Editing a minibinder against nuclear transport factor 2

A phenylalanine on a helix, with glutamines close by on either side, marks the site considered here on nuclear transport factor 2 from Schizosaccharomyces pombe. Its ring offers a nonpolar surface, while the neighbouring amides can give and accept hydrogen bonds. The partner is a helical minibinder of 89 residues. All structures and outcomes here come from model predictions, and none from experiment.

Target sequence: MADYNALATQFTQFYYQTFDSDRSQLSSLYREESMLSFEGAQLQGTKAIVEKLVSLPFQRVQHRISTLDAQPTGTTGSVIVMVTGELLLDEEQMAQRYSQVFHLVNNNGNYYVLNDLFRLNYG

Starting binder sequence: SKEARKKFEELMKKLREQGLSEEEFKVYEKIFEKMDEVHKKNGNAKKLSDEEYDKLAEELQEEAREAGLEIPPSIAALAVRIMFLVIYN

Folding the sequences together gives this model.
């Protein structure tokens, strides 16, 4: 289980590609016990989380990763991932900076998001 | 097809900017070729059945293992669905 950086990179790449293409497809990555903190609003469960993401007021989005850090969380293969990056929304000229944390839990070789923390970086 | 190949290359370019390795690229290229065959068999349909996506995800995992990589089932399932969406829609 020494390859937590590869896992974090793979997950984050496809998470954001999915988000930017059709974020309703993210439902398979969350469970009833999963929690999302989005700009301070806390939601729990696959339905609430995905409904929040789908309701966000933009049609086009592009995530660009600036930094990614990952560490195992114990001995079970679970991983915490911290991402900093930029968001381009719709026709905006300037990117907005953000930070996001994923806690990826290993369930018999299959991973899901247990915790998801998202913040726009205001400065 | 020629258009599908262009869209595949555009997707790979985005992933390379975010850390895609050469080994990962080769795995995804093999899956793209299999996906293109499945797309043609389905009359160039804009979506596949869940069974067809699941089979492509299993094949992606097998190709990754042969290359010394490991892709978890949930990520493989997401990857094949998103690749199909981006390339053929």
């Amino acid at each position: 289980m020494a390859d937590y950086n590869a896992l974090a990179t793979q997950f984050t790449q496809f998470y954001y590609q999915t988000f930017d293409s059709d974020r309703s497809q993210l439902s398979s990555l969350y469970r009833e016990e999963s929690m999302l903190s989005f700009e301070g609003a806390q939601l729990q469960g696959t339905k609430a989380i995905v409904e929040k993401l789908v309701s966000l007021p933009f049609q086009r989005v592009q995530h660009r990763i600036s930094t990614l850090d990952a560490q195992p969380t114990g001995t079970t293969g679970s991983v915490i991932v911290m991402v900093t990056g930029e968001l381009l929304l719709d026709e905006e000229q300037m990117a907005q900076r953000y930070s996001q944390v994923f806690h990826l839990v290993n369930n018999n070789g299959n991973y899901y998001v247990l915790n998801d923390l998202f913040r726009l970086n205001y400065g | 097809s020629k258009e599908a190949r262009k869209k595949f290359e555009e997707l790979m370019k985005k992933l390379r900017e975010q850390g895609l390795s050469e080994e990962e690229f080769k795995v995804y290229e093999k899956i793209f070729e299999k996906m293109d065959e499945v797309h043609k068999k389905n009359g160039n349909a804009k979506k596949l059945s869940d069974e067809e996506y699941d089979k492509l995800a299993e094949e992606l995992q097998e190709e990754a293992r042969e290359a010394g990589l490991e892709i978890p089932p949930s990520i493989a399932a997401l990857a094949v669905r998103i690749m199909f969406l981006v390339i053929y829609n």

On binder helix 1, L11 meets target Q17, L15 meets target Q13, and Q18 reaches target Q13 and I65. Binder Y28 on helix 2 and A79 on helix 4 rest against the phenylalanine, target F14. Helix 4 stretches from target N110 and Y111 at one end to target S21 at the other. Each mutant is built on and compared with the template, meaning the best design so far.

The first mutant combines P73A and I75F near the start of helix 4. With both applied, predicted binding to the target is greatly reduced. In the template, P73 touches target N110 and I75 touches target F11, but the mutant cannot be placed reliably on the target. Neither the lost rigidity of proline nor the added bulk of phenylalanine can be singled out.

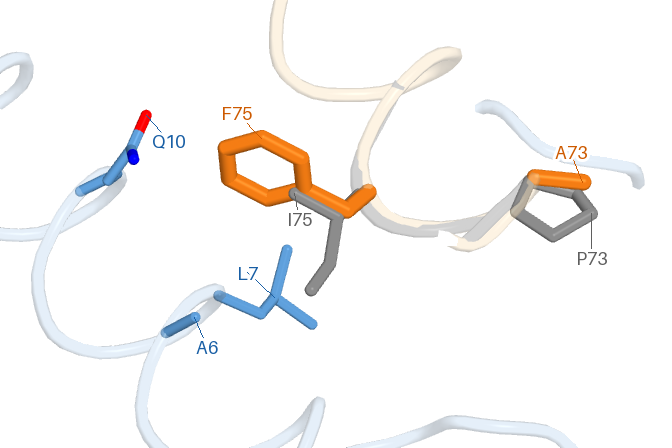
P73A and I75F near target A6, L7 and Q10, with the old binder laid onto the new pose, old side chains in gray, new ones in orange and target residues in blue. In every panel, a dashed line is a polar contact in that particular model; the discussion ignores those that don't recur across predictions.

For binding to the target, L15M on helix 1 is computed to be detrimental. The leucine lies against target Q13, whereas the methionine mutant has no dependable bound arrangement. A branched side chain may hold this spot better than a flexible one, though there are no new contacts to check that against.

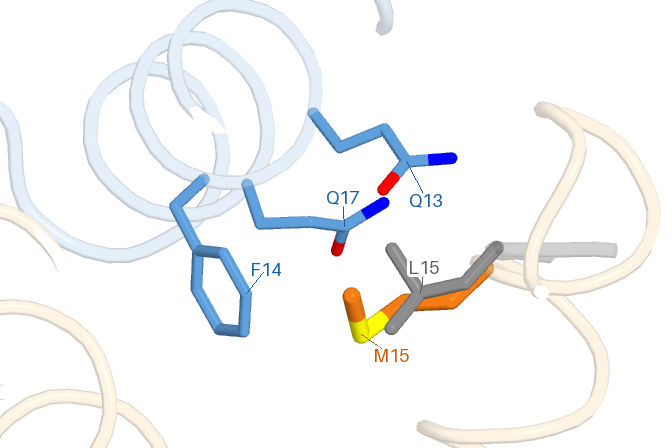
L15M beside target Q13, F14 and Q17.

Applied to this binder, Q18L is predicted to be roughly neutral. The glutamine touches target I65 and has a backbone hydrogen bond to target Q13. Leucine gives up the bond and lies against target T9, Q13 and I65. Elsewhere, binder Y28 gains a hydrogen bond to target Q10 as binder E70 loses one, so gains and losses may cancel. The starting design remains the template.

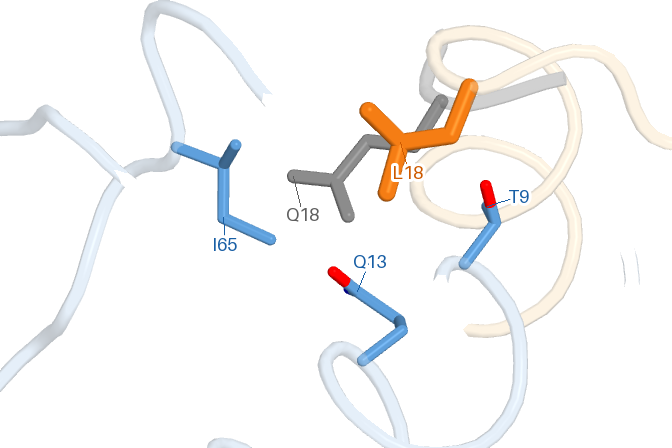
Q18L with target T9, Q13 and I65, the old binder overlaid on the new pose.

With Q18W applied, binding is expected to be enhanced. Tryptophan preserves the backbone hydrogen bond to target Q13 and the contact with I65, and spreads over target Q13, Y16 and Q17. Binder K14 also forms a salt bridge with target D20, and binder L15 reaches target F14. The broad ring probably helps by covering more of the target helix. This mutant becomes the template.

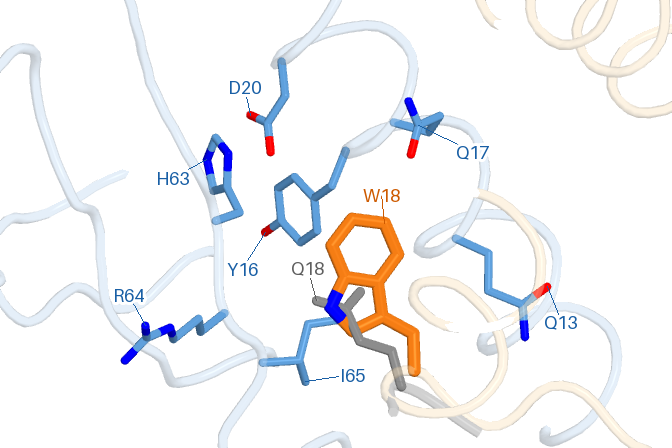
Q18W among target Q13, Y16, Q17, D20, H63, R64 and I65.

For predicted binding, the pair H39R and L85F is about neutral. Position 39, on helix 2, has no lasting contact with the target as either residue. On helix 4, F85 keeps the leucine's contact with target S21 and adds D22, while binder E17 gains a salt bridge to target R64. These additions bring no evident advantage, and neither edit is kept.

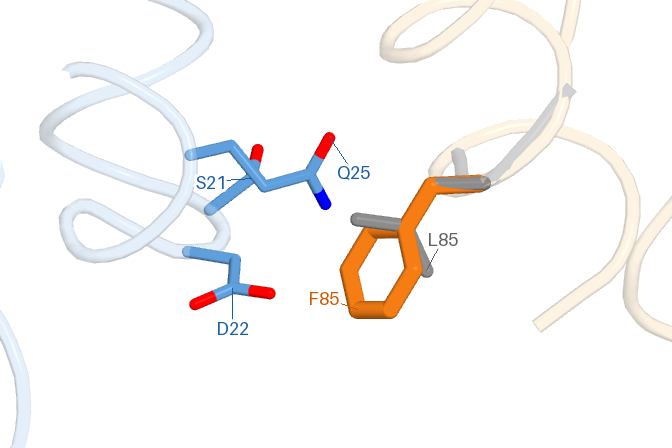
L85F next to target S21, D22 and Q25.

Applied to the template, A79I is predicted to be strongly detrimental to binding. Both side chains touch target F14 from helix 4, but in the mutant binder L15 leaves target Q13 and F14, and binder K14 trades its salt bridge for a hydrogen bond to target Q17. A reasonable inference is that alanine's methyl group already fills the space, so a larger group disturbs the seating of helix 1.

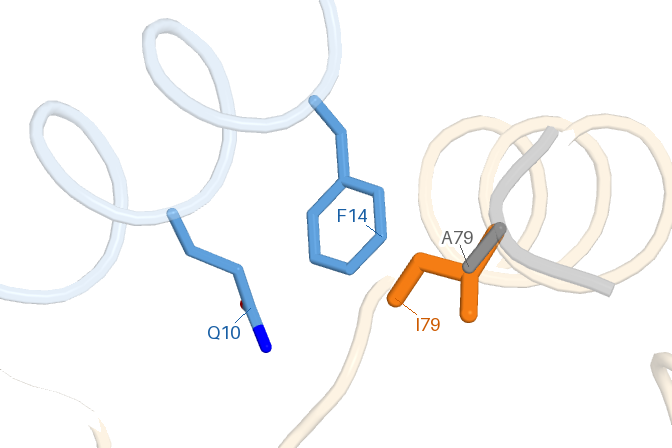
A79I facing target Q10 and F14.

With W18L and I82A applied together, modelled binding is enhanced. Binder position 18 gives up target Q13, Y16 and Q17, keeping I65 and adding T9. On helix 4, I82 spans target F14, Q17, T18 and S21, whereas A82 touches only F14. Binder Y28 gains a hydrogen bond to target Q10, although the salt bridge from binder K14 is lost. Smaller side chains may let the helices settle differently, but neither edit is tested alone on this template. Both are carried forward.

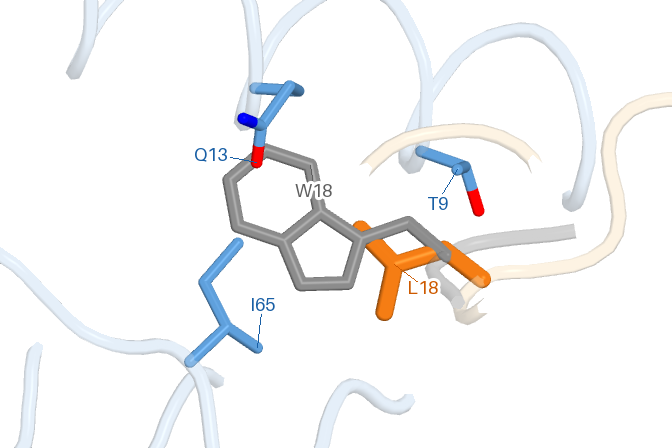
W18L with target T9, Q13 and I65, the old binder superposed on the new pose.

For binding to the target, V86A is expected to be beneficial. This position lies one turn beyond A82 on helix 4 and touches target Q17 as either valine or alanine. After the edit, binder A82 reaches Q17 too, which suggests that removing the valine's branches lets the helix lie closer. The template now carries L18, A82 and A86.

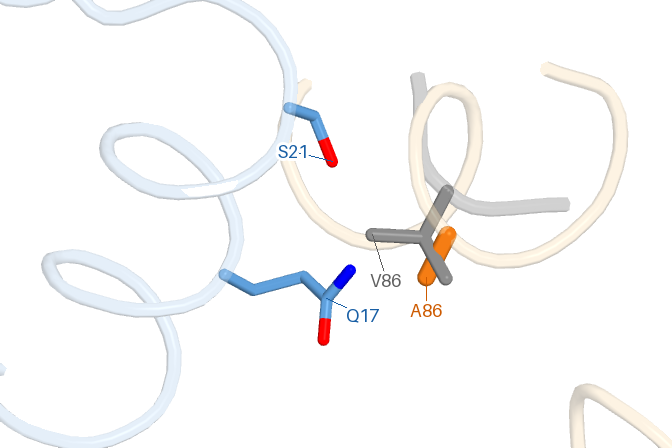
V86A beside target Q17 and S21.

Applied to this template, A79L is predicted to be highly detrimental to binding. Leucine still meets target F14, but binder L18 slips off target I65, K14 off target Q13, and Y28 no longer rests against target Q10. Leucine suits a helix better than isoleucine does, so their similar outcomes point to size as the likely difficulty.

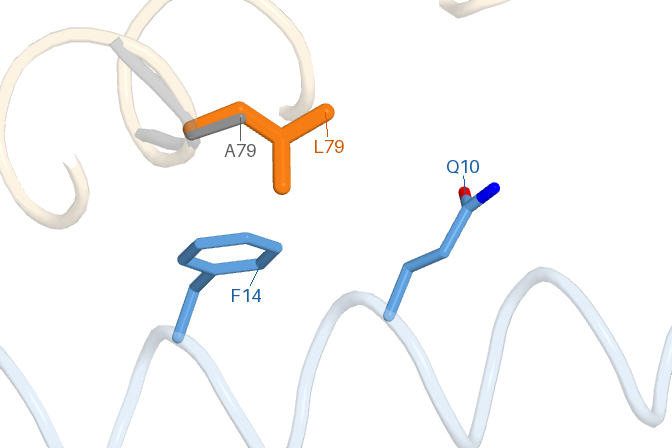
A79L facing target Q10 and F14.

With P72V and I75F applied, computed binding is sharply reduced. In the loop before helix 4, valine keeps the proline's contact with target Y111 and adds G109. Binder I75 sits against target L7 and F11, whereas F75 leaves L7 and extends over target M1, Q10, F11 and F14. Touching more residues need not mean fitting better. The ring may be too large, the loop may miss its stiff proline, or both.

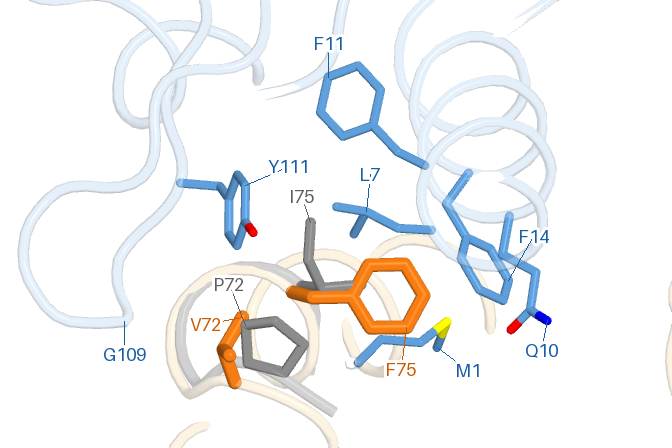
P72V and I75F among target M1, L7, Q10, F11, F14, G109 and Y111.

For binding to the target, L15T is predicted to be about neutral. Leucine spans target Q10, Q13 and F14, while the shorter threonine reaches only Q13. Its neighbours may compensate, since binder M12 now meets target F14 and binder L18 gains a backbone hydrogen bond to target T9. The template keeps L15.

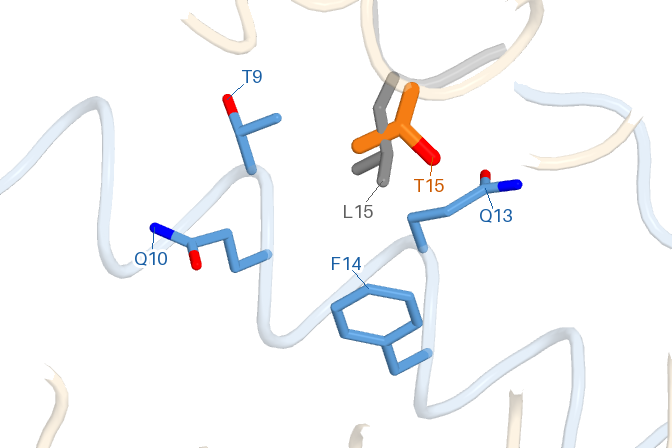
L15T near target T9, Q10, Q13 and F14.

Applied together, L18N and I75F are predicted to be very detrimental to binding. Asparagine retains target T9 but loses I65, and phenylalanine exchanges target L7 and F11 for Q10 and F14. Each edit thus abandons a hydrophobic partner. Every mutant containing I75F has fared far worse, which casts suspicion on it, although it has always had a companion edit.

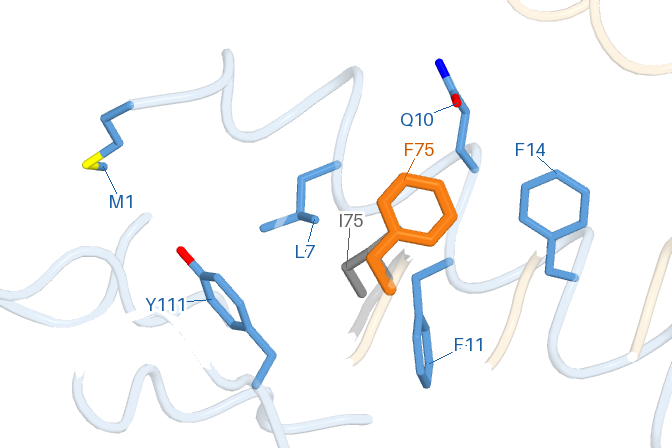
I75F with target M1, L7, Q10, F11, F14 and Y111.

With A79Y applied, binding is expected to be reduced. Where alanine touches only target F14, tyrosine also meets Q10 and F11 and forms a hydrogen bond to the F11 backbone. Binder P73 and S74, however, lose close contact with the target stretch from G109 to Y111. The new bond may partly offset the cost of bulk, which would explain a milder setback than with isoleucine or leucine.

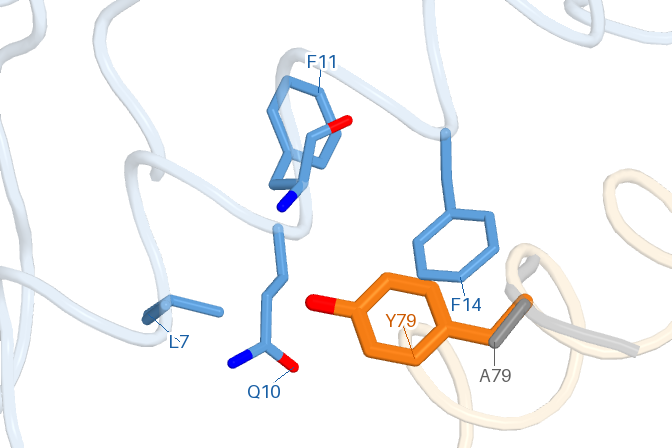
A79Y among target L7, Q10, F11 and F14.

For modelled binding, L18Y is detrimental. Tyrosine keeps the leucine's contacts with target T9 and I65 and adds a hydrogen bond to the I65 backbone. Meanwhile binder K14 loses target Q13, and contacts shift at the start of helix 4. The local contacts do not explain the result, and ring size alone is doubtful, since tryptophan was favored here on an earlier template.

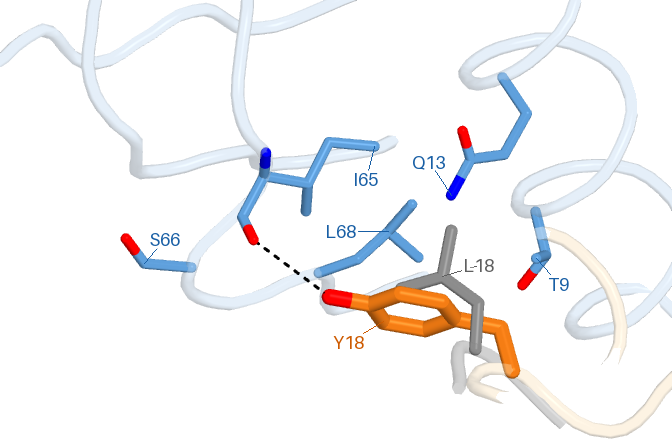
L18Y beside target T9, Q13, I65, S66 and L68.

Applied alone, L18N is predicted to be strongly detrimental to binding. Asparagine touches target Q13 and I65 in place of T9 and I65, and binder E24 and Y28 both lose their hydrogen bonds to target Q10. A short polar amide is probably a poor partner for the hydrocarbon of I65. This edit suffices for a large loss, so its earlier pairing says little about I75F.

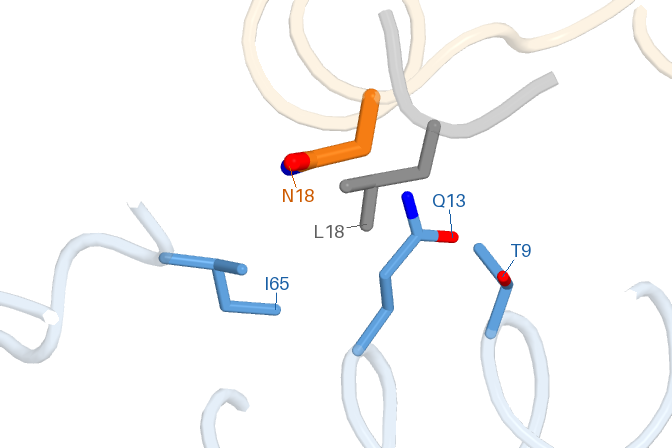
L18N with target T9, Q13 and I65, the old binder overlaid on the new pose.

With L18S applied, predicted binding is reduced. Serine forms a hydrogen bond to target Q13 but reaches neither T9 nor I65, and binder K14 also parts from target Q13. An exposed hydrogen bond competes with water, and this one apparently cannot replace the leucine's nonpolar contact. The template keeps L18.

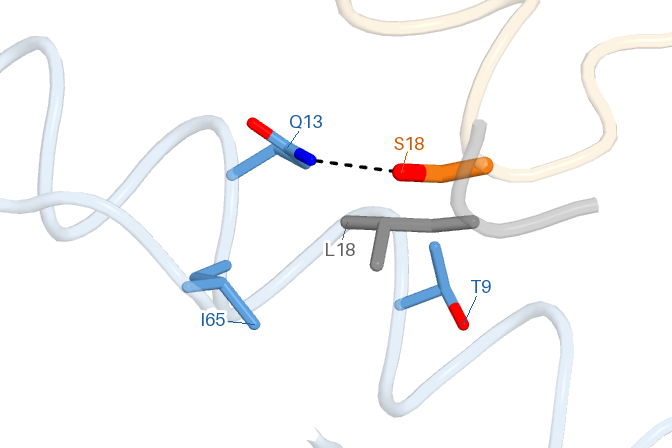
L18S near target T9, Q13 and I65.

The best design overall is the mutant that introduced V86A. It differs from the start by Q18L, I82A and V86A, is predicted to bind far better, and has a confidently modelled interface.

Final binder sequence: SKEARKKFEELMKKLRELGLSEEEFKVYEKIFEKMDEVHKKNGNAKKLSDEEYDKLAEELQEEAREAGLEIPPSIAALAVRAMFLAIYN

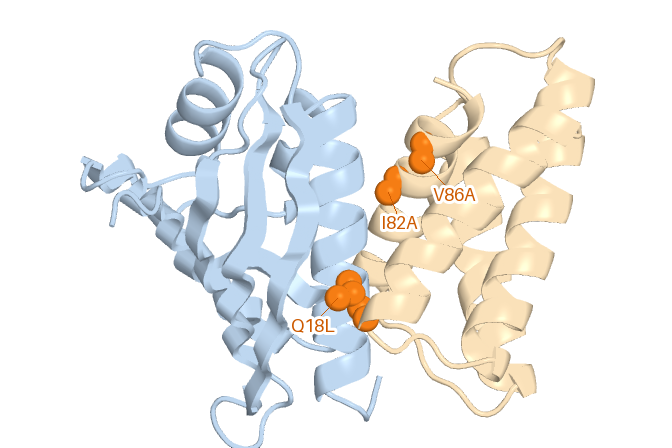
The whole final complex, with the target in pale blue, the binder in pale orange and the side chains that differ from the start as orange spheres.

The predictions favor a binder that fits closely around target F14, using binder L15, Y28, L78, A79 and A82. Beside this cluster, binder I75 covers target L7 and F11, and L78 extends to target L29. Polar groups complete the interface, with hydrogen bonds from binder E24 and Y28 to target Q10 and from binder S74 to the backbone of target Y111.

Along helix 4, the predictions favor alanine at binder positions 79 and 86, and also at 82, although that edit is seen only alongside W18L. At binder position 18 they favor a largely nonpolar side chain against target I65: tryptophan in the starting context, and leucine over tyrosine, serine or asparagine once helix 4 is trimmed. Position 15 accepts leucine or threonine, while methionine fares worse in the starting design. The predictions argue against bulk at 79, short polar residues at 18 and, less certainly, phenylalanine at 75 or removal of the prolines at 72 and 73.